Our starting design was a 75-residue minibinder set against a DUF1795 domain-containing protein from Myxococcota.

The target sequence: METGAGAGTETATGTETETETQTMPRYEHTDVSFDVPRDWEDRSVVAFSVPAKPGQGMAANLVMTRDTLAAGEDLRRYGDRQLVEIARRLDGFQLHARQEITLGGQPALELRFGWRGQGGPLEQRLVFVAGRKPTVLSFTATMPRSEAARLDPVFDRILASVKLGQG

The starting design: PTQPERNLERFLRKMRREFREGGIEARFSKEGDEFTASFEFIEDSPVSPEQQRRNFAFLLPMFLGELFYLLAALQ

The two are predicted to dock like this:
Amino acid sequence: METGAGAGTETATGTETETETQTMPRYEHTDVSFDVPRDWEDRSVVAFSVPAKPGQGMAANLVMTRDTLAAGEDLRRYGDRQLVEIARRLDGFQLHARQEITLGGQPALELRFGWRGQGGPLEQRLVFVAGRKPTVLSFTATMPRSEAARLDPVFDRILASVKLGQG
Amino acid sequence: PTQPERNLERFLRKMRREFREGGIEARFSKEGDEFTASFEFIEDSPVSPEQQRRNFAFLLPMFLGELFYLLAALQ
Repeated sequence: METGAGAGTETATGTETETETQTMPRYEHTDVSFDVPRDWEDRSVVAFSVPAKPGQGMAANLVMTRDTLAAGEDLRRYGDRQLVEIARRLDGFQLHARQEITLGGQPALELRFGWRGQGGPLEQRLVFVAGRKPTVLSFTATMPRSEAARLDPVFDRILASVKLGQG
Repeated sequence: PTQPERNLERFLRKMRREFREGGIEARFSKEGDEFTASFEFIEDSPVSPEQQRRNFAFLLPMFLGELFYLLAALQ
């Protein structure tokens, strides 16, 4: 239950105008934005699906979720712990790649793998990136195996567009 | 039931079991085009609260990814 709720408070003794009045970070999305207290936990989930076309079964999607690093855990150890769980649970699991990459200017870890889903063979790309410690952001792309070659460049472009904590 | 409906039913049974093993009670319902899922951490579980949270963070994206894929096949 403990999170990074201790937002830093900067004290200034001069007459300078401080930005302390903007202590409520802004949540933004395509069609809505609102302020949330800094000490509230962000549990947001973002999901996007490839639009279905008439007569086309295009079922790919992208989900972003949040997690936290364990005490003393770096992103590499976090990702390897996740990989162990993935390999234990997924039927027909085949790891295609484990790559350390850069996402939004931050170190990230990408796992690419296939497995047998309930509706047929699936391909997934999981990208873990550290946010404000101890936060981990997870981007999970899911697609039928038959669509992976076509959709990989699309997910590459989405990932290339990610920006993190920019000021 | 159609094959996509059978696939969804098997998936939901599997996920309910996996969430439960992780200390999470999951309930699913589908009425027409509305799909509802609820999740509750199990109190007094042998799975610690911290591990329950980690299990949820692991399972949720996997659940959503396959769920959306399977639901699309119903249309």

The binder's second helix lay across the target's strands, with a target helix at one side and loops at the other. Its first helix reached the target's Gln118 loop and Arg89. Every structure and outcome here was computed, and none was measured in the laboratory.

We began with E66D. The binder's Glu66 rested against the target's Trp115 and Leu122 and hydrogen-bonded to the backbone of Gln118. Predicted binding fell sharply. Aspartate kept only the Trp115 contact. It has the same charge but is one carbon shorter, so reach was probably what mattered.

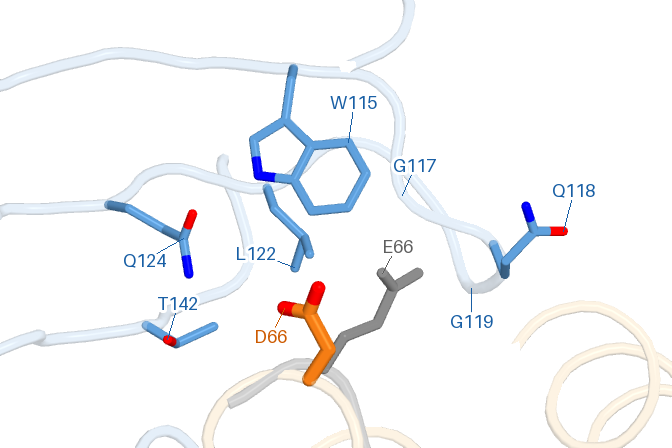
E66D near the target's Trp115, Gln118 and Leu122, with the old side chain gray, the new one orange and target residues blue. These views use one predicted model apiece and draw its polar contacts as dashes; the text counts only contacts that most of the models share.

Next came M62F, at a methionine nestled against the target's Leu90, Phe113 and Gln124. In the model, this probably left recognition intact. Phenylalanine kept those neighbors and added Ile86, suggesting that this largely greasy patch accepted a ring without rewarding it. Methionine stayed.

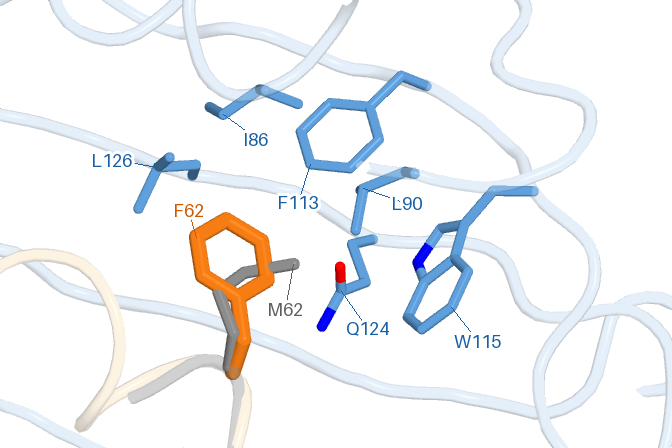
M62F among the target's Ile86, Leu90, Phe113 and Gln124.

L70N replaced a leucine that leaned on the target's Gln118. This variant was expected to bind less tightly than the working design. Asparagine only grazed Gly119, and its polar amide was presumably a poorer cover for the loop.

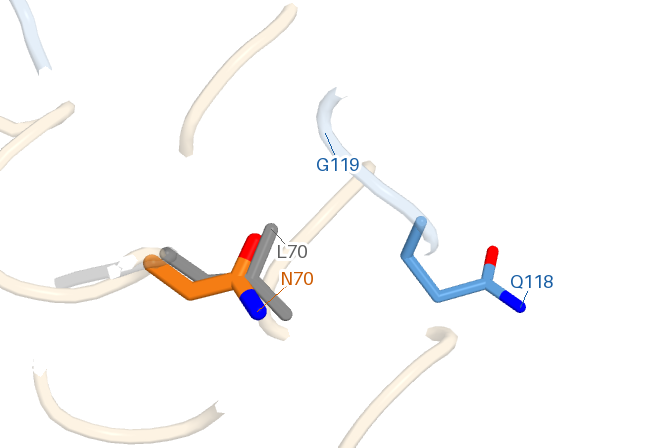
L70N beside the target's Gln118 and Gly119.

G65A added a methyl group where the binder's backbone hydrogen-bonded to the target's Asn61. Predicted binding was essentially unchanged. Alanine kept that bond and touched Thr142, while the binder's Glu66 lost the target's Leu122. There seemed to be room for a small side chain, but we kept glycine.

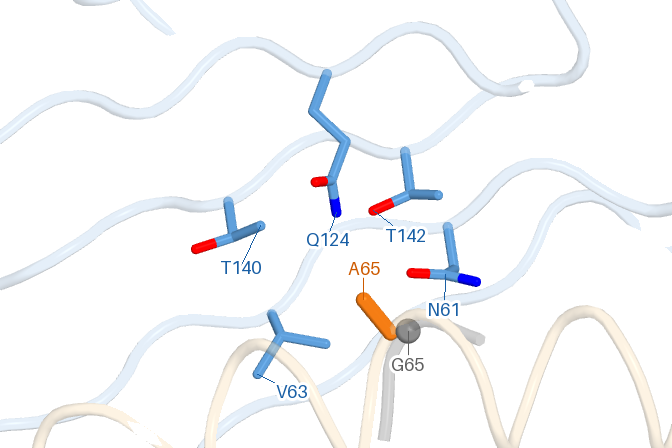
G65A near the target's Asn61 and Thr142.

L60W enlarged a leucine that only brushed the target's Val45 and Thr65. According to the model, it probably impaired recognition. Tryptophan settled against Val45, and the binder's Arg54 lost the target's Ala70. That loss also appeared in the harmless M62F variant, so the contacts offered no clear explanation.

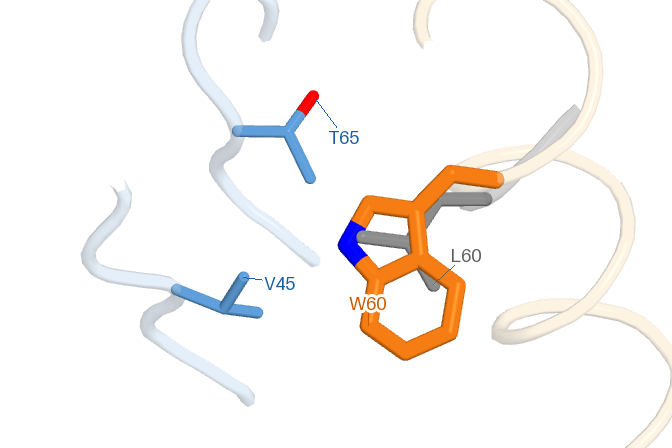
L60W beside the target's Val45 and Thr65.

F58L changed a phenylalanine lying on Glu85, Ile86 and Arg89 of the target's helix. The variant was predicted to bind more tightly, and it became the working design. Leucine kept Glu85 and Arg89 but gave up Ile86, and the binder shifted its seating. Perhaps the smaller side chain let the two helices settle together more comfortably.

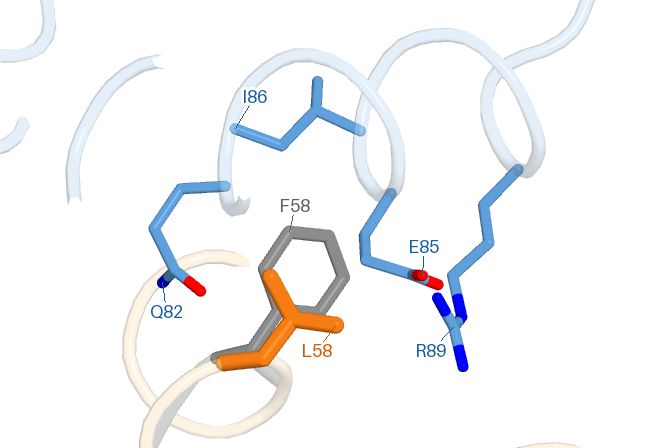
F58L against the target's Glu85, Ile86 and Arg89.

On that background, F11Y added a hydroxyl to a first-helix ring touching the target's Gln118. Modelled binding weakened. Tyrosine still touched Gln118, and the binder's Glu66 gained contacts with that loop. However, the binder's Asn7 lost the target's Gly119, and its Arg10 lost a hydrogen bond to the Gln118 backbone. The hydroxyl may have nudged the first helix out of position.

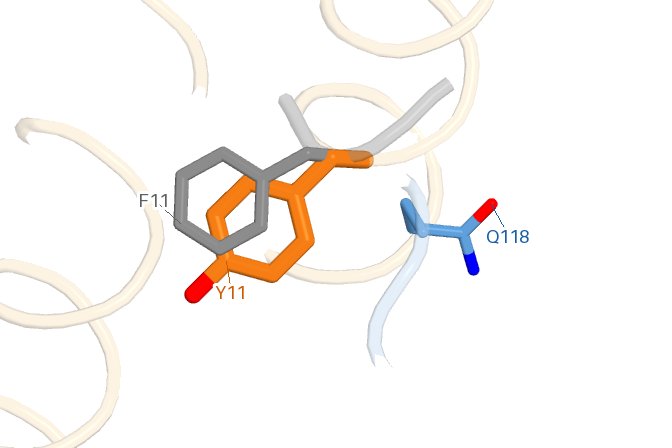
F11Y next to the target's Gln118.

Then came two substitutions together, P61R and G65S. The binder's Pro61 sat on the target's Thr65, and its Gly65 made the backbone bond to the target's Asn61. The pair probably enhanced recognition in the model, and both were carried forward. Arginine hydrogen-bonded to the target's Gln82 and lay against Leu126 and Phe128, while serine preserved the Asn61 bond. The binder's Met62 also traded the target's Phe113 for Arg89. Arginine's long stem and polar tip suit such a mixed surface, and replacing proline and glycine may have steadied the helix, but this variant could not divide the credit.

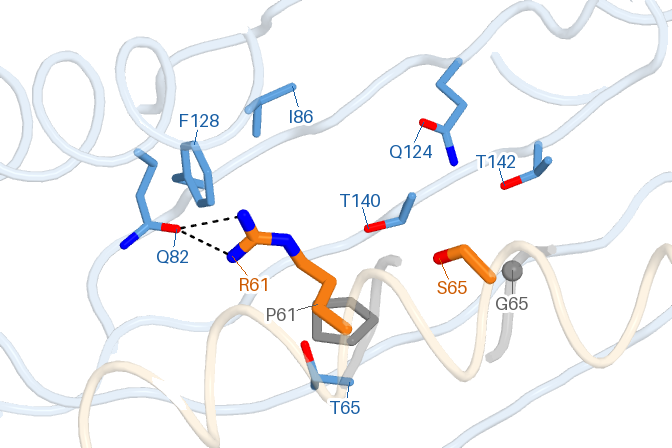
P61R and G65S near the target's Thr65, Gln82, Gln124 and Phe128.

M62I revisited the methionine, which now rested on the target's Arg89. This variant was expected to bind about as well as the working design. Isoleucine scarcely reached Arg89 or Leu90, but the binder's Leu59 picked up Arg89 and its Ser65 bonded to the target's Gln124, possibly compensating. Methionine again stayed.

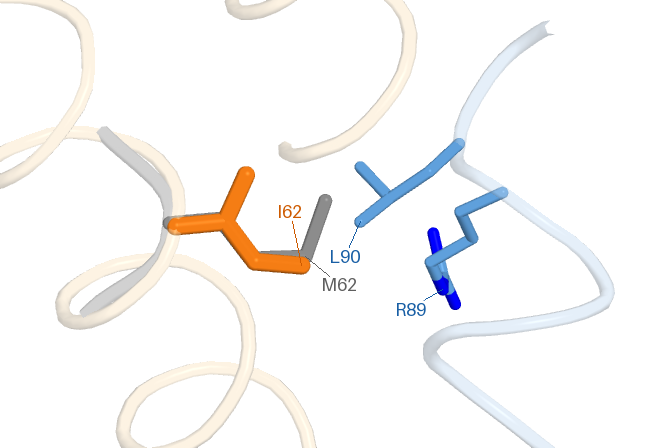
M62I near the target's Arg89 and Leu90.

Y69F removed the hydroxyl from a tyrosine lying against the target's Met58, Leu122 and Pro144. Predicted binding held level. Phenylalanine retained all three and added Ala59 and Met143, so the hydroxyl appeared dispensable. The substitution was not adopted.

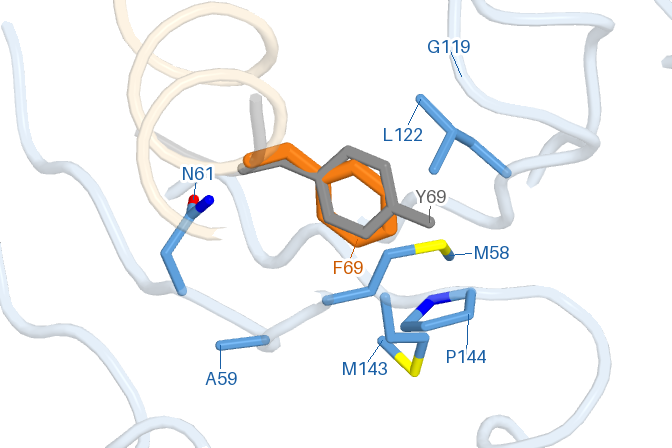
Y69F among the target's Met58, Ala59, Leu122, Met143 and Pro144.

M62Q put an amide in place of the methionine touching the target's Arg89. The model indicated that this probably hurt recognition. Glutamine contacted Leu90 instead. Since phenylalanine and isoleucine had both been tolerated, the likely problem was polarity beside a hydrophobic patch.

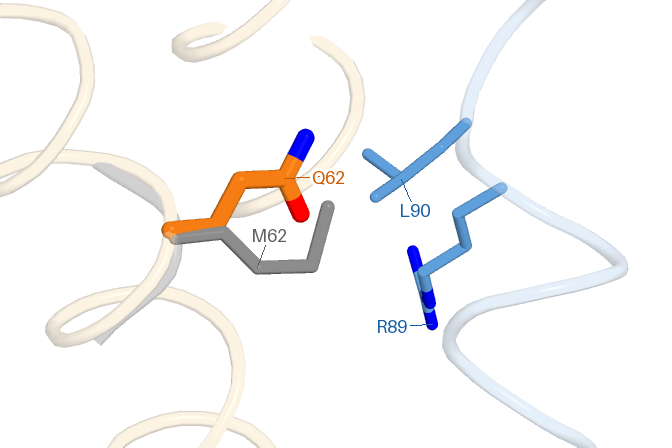
M62Q near the target's Arg89 and Leu90.

Y69T exchanged the ring on the target's Met58, Leu122 and Pro144 for a small, branched side chain. The variant was predicted to bind more tightly and became the working design. Threonine touched Met58 and Thr142, and its backbone hydrogen-bonded to the backbone of the target's Ala59. The binder's Ser65 also bonded to the target's Gln124, and its Phe68 regained the target's Asn61, although its Leu70 left Gln118. Removing the ring plausibly let the main chains approach, which removing the hydroxyl alone had not achieved.

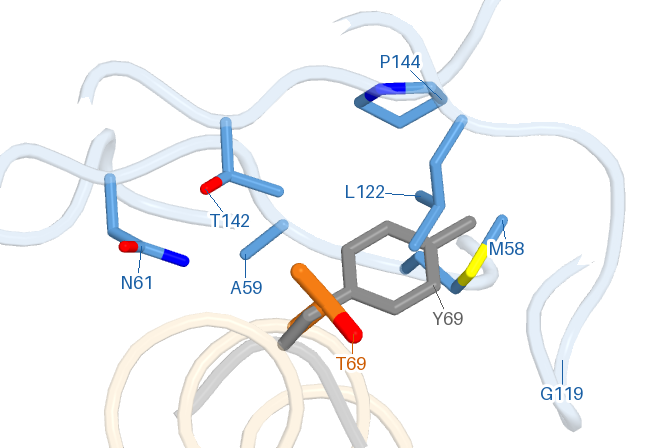
Y69T among the target's Met58, Ala59, Leu122, Thr142 and Pro144.

R61H replaced the arginine spanning the target's Gln82, Leu126 and Phe128. Computed binding declined. Histidine lay on the target's strands at Val63, Thr65, Ser138 and Thr140, hydrogen-bonding to both threonines, while the binder's Ser65 lost its bond to Gln124. These new contacts apparently could not replace those within arginine's longer reach.

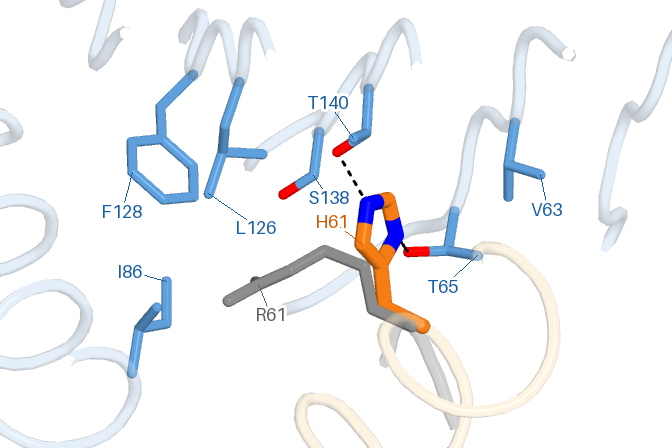
R61H near the target's Thr65, Leu126, Phe128 and Thr140.

R61V put a short hydrophobic residue in place of that same arginine. In the model, it probably weakened recognition. Valine touched only the target's Thr65 and Thr140, and the binder's Thr69 lost both Thr142 and its backbone bond to Ala59. Like histidine, valine missed Gln82, Leu126 and Phe128, supporting the idea that length mattered here.

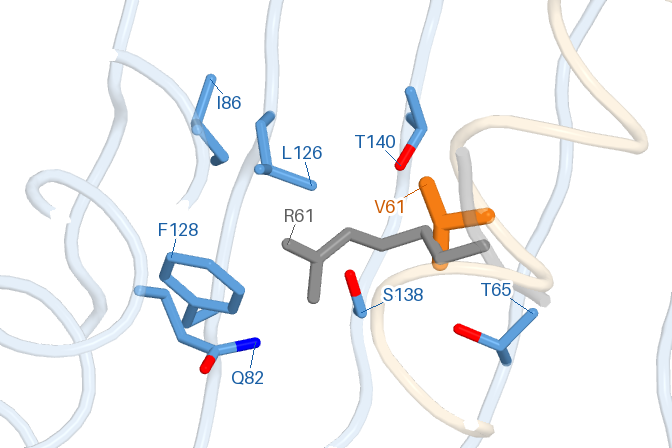
R61V near the target's Thr65, Gln82, Phe128 and Thr140.

E18S changed a first-helix glutamate that formed a salt bridge with the target's Arg89. The variant was expected to bind about as well as the working design. Serine hardly reached Arg89, and around the target's Gln118 the binder lost Arg10's backbone bond but regained Leu70's contact. The bridge seemed to contribute little, as is common where water competes for charges. Glutamate stayed.

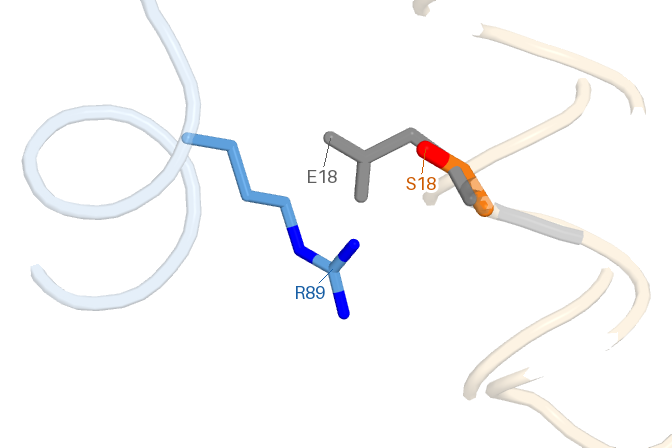
E18S beside the target's Arg89.

The best design overall therefore carried F58L, P61R, G65S and Y69T. It was predicted to bind far better than the starting design, with a confidently modelled interface.

Its sequence: PTQPERNLERFLRKMRREFREGGIEARFSKEGDEFTASFEFIEDSPVSPEQQRRNFALLLRMFLSELFTLLAALQ

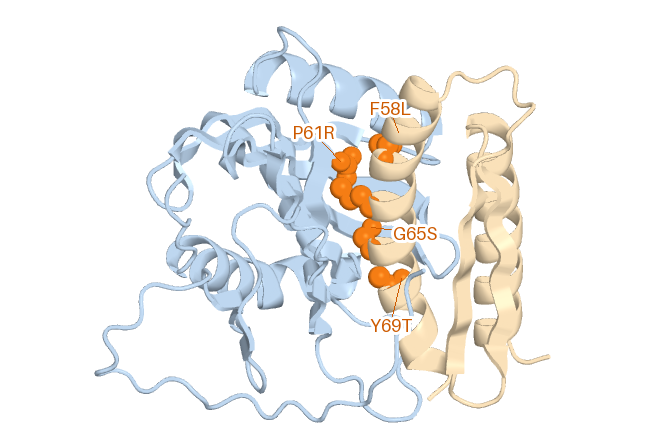
The whole final complex, with the target pale blue, the binder pale orange and the side chains that differ from the start as orange spheres.

So what did this target want? The predictions favored an interface carried by the binder's second helix, with long side chains at two positions. Arginine at 61 reached the target's Gln82, Leu126 and Phe128, and glutamate at 66 reached Trp115 and the Gln118 backbone. Elsewhere, smaller side chains beat rings: leucine at binder position 58, against the target's helix, and threonine at 69, beside the Ala59 backbone. Position 65 accepted small residues, with serine bonding to the target's Gln124, though its own benefit was never isolated. Position 62 needed a hydrophobic side chain but was flexible about shape. Phenylalanine at 11 and leucine at 70 were preferred near the target's Gln118 loop, while the salt bridge from 18 looked optional.

The predictions argued against shortening binder positions 61 or 66, placing polar amides at 62 or 70, adding a hydroxyl at 11, or putting tryptophan at 60.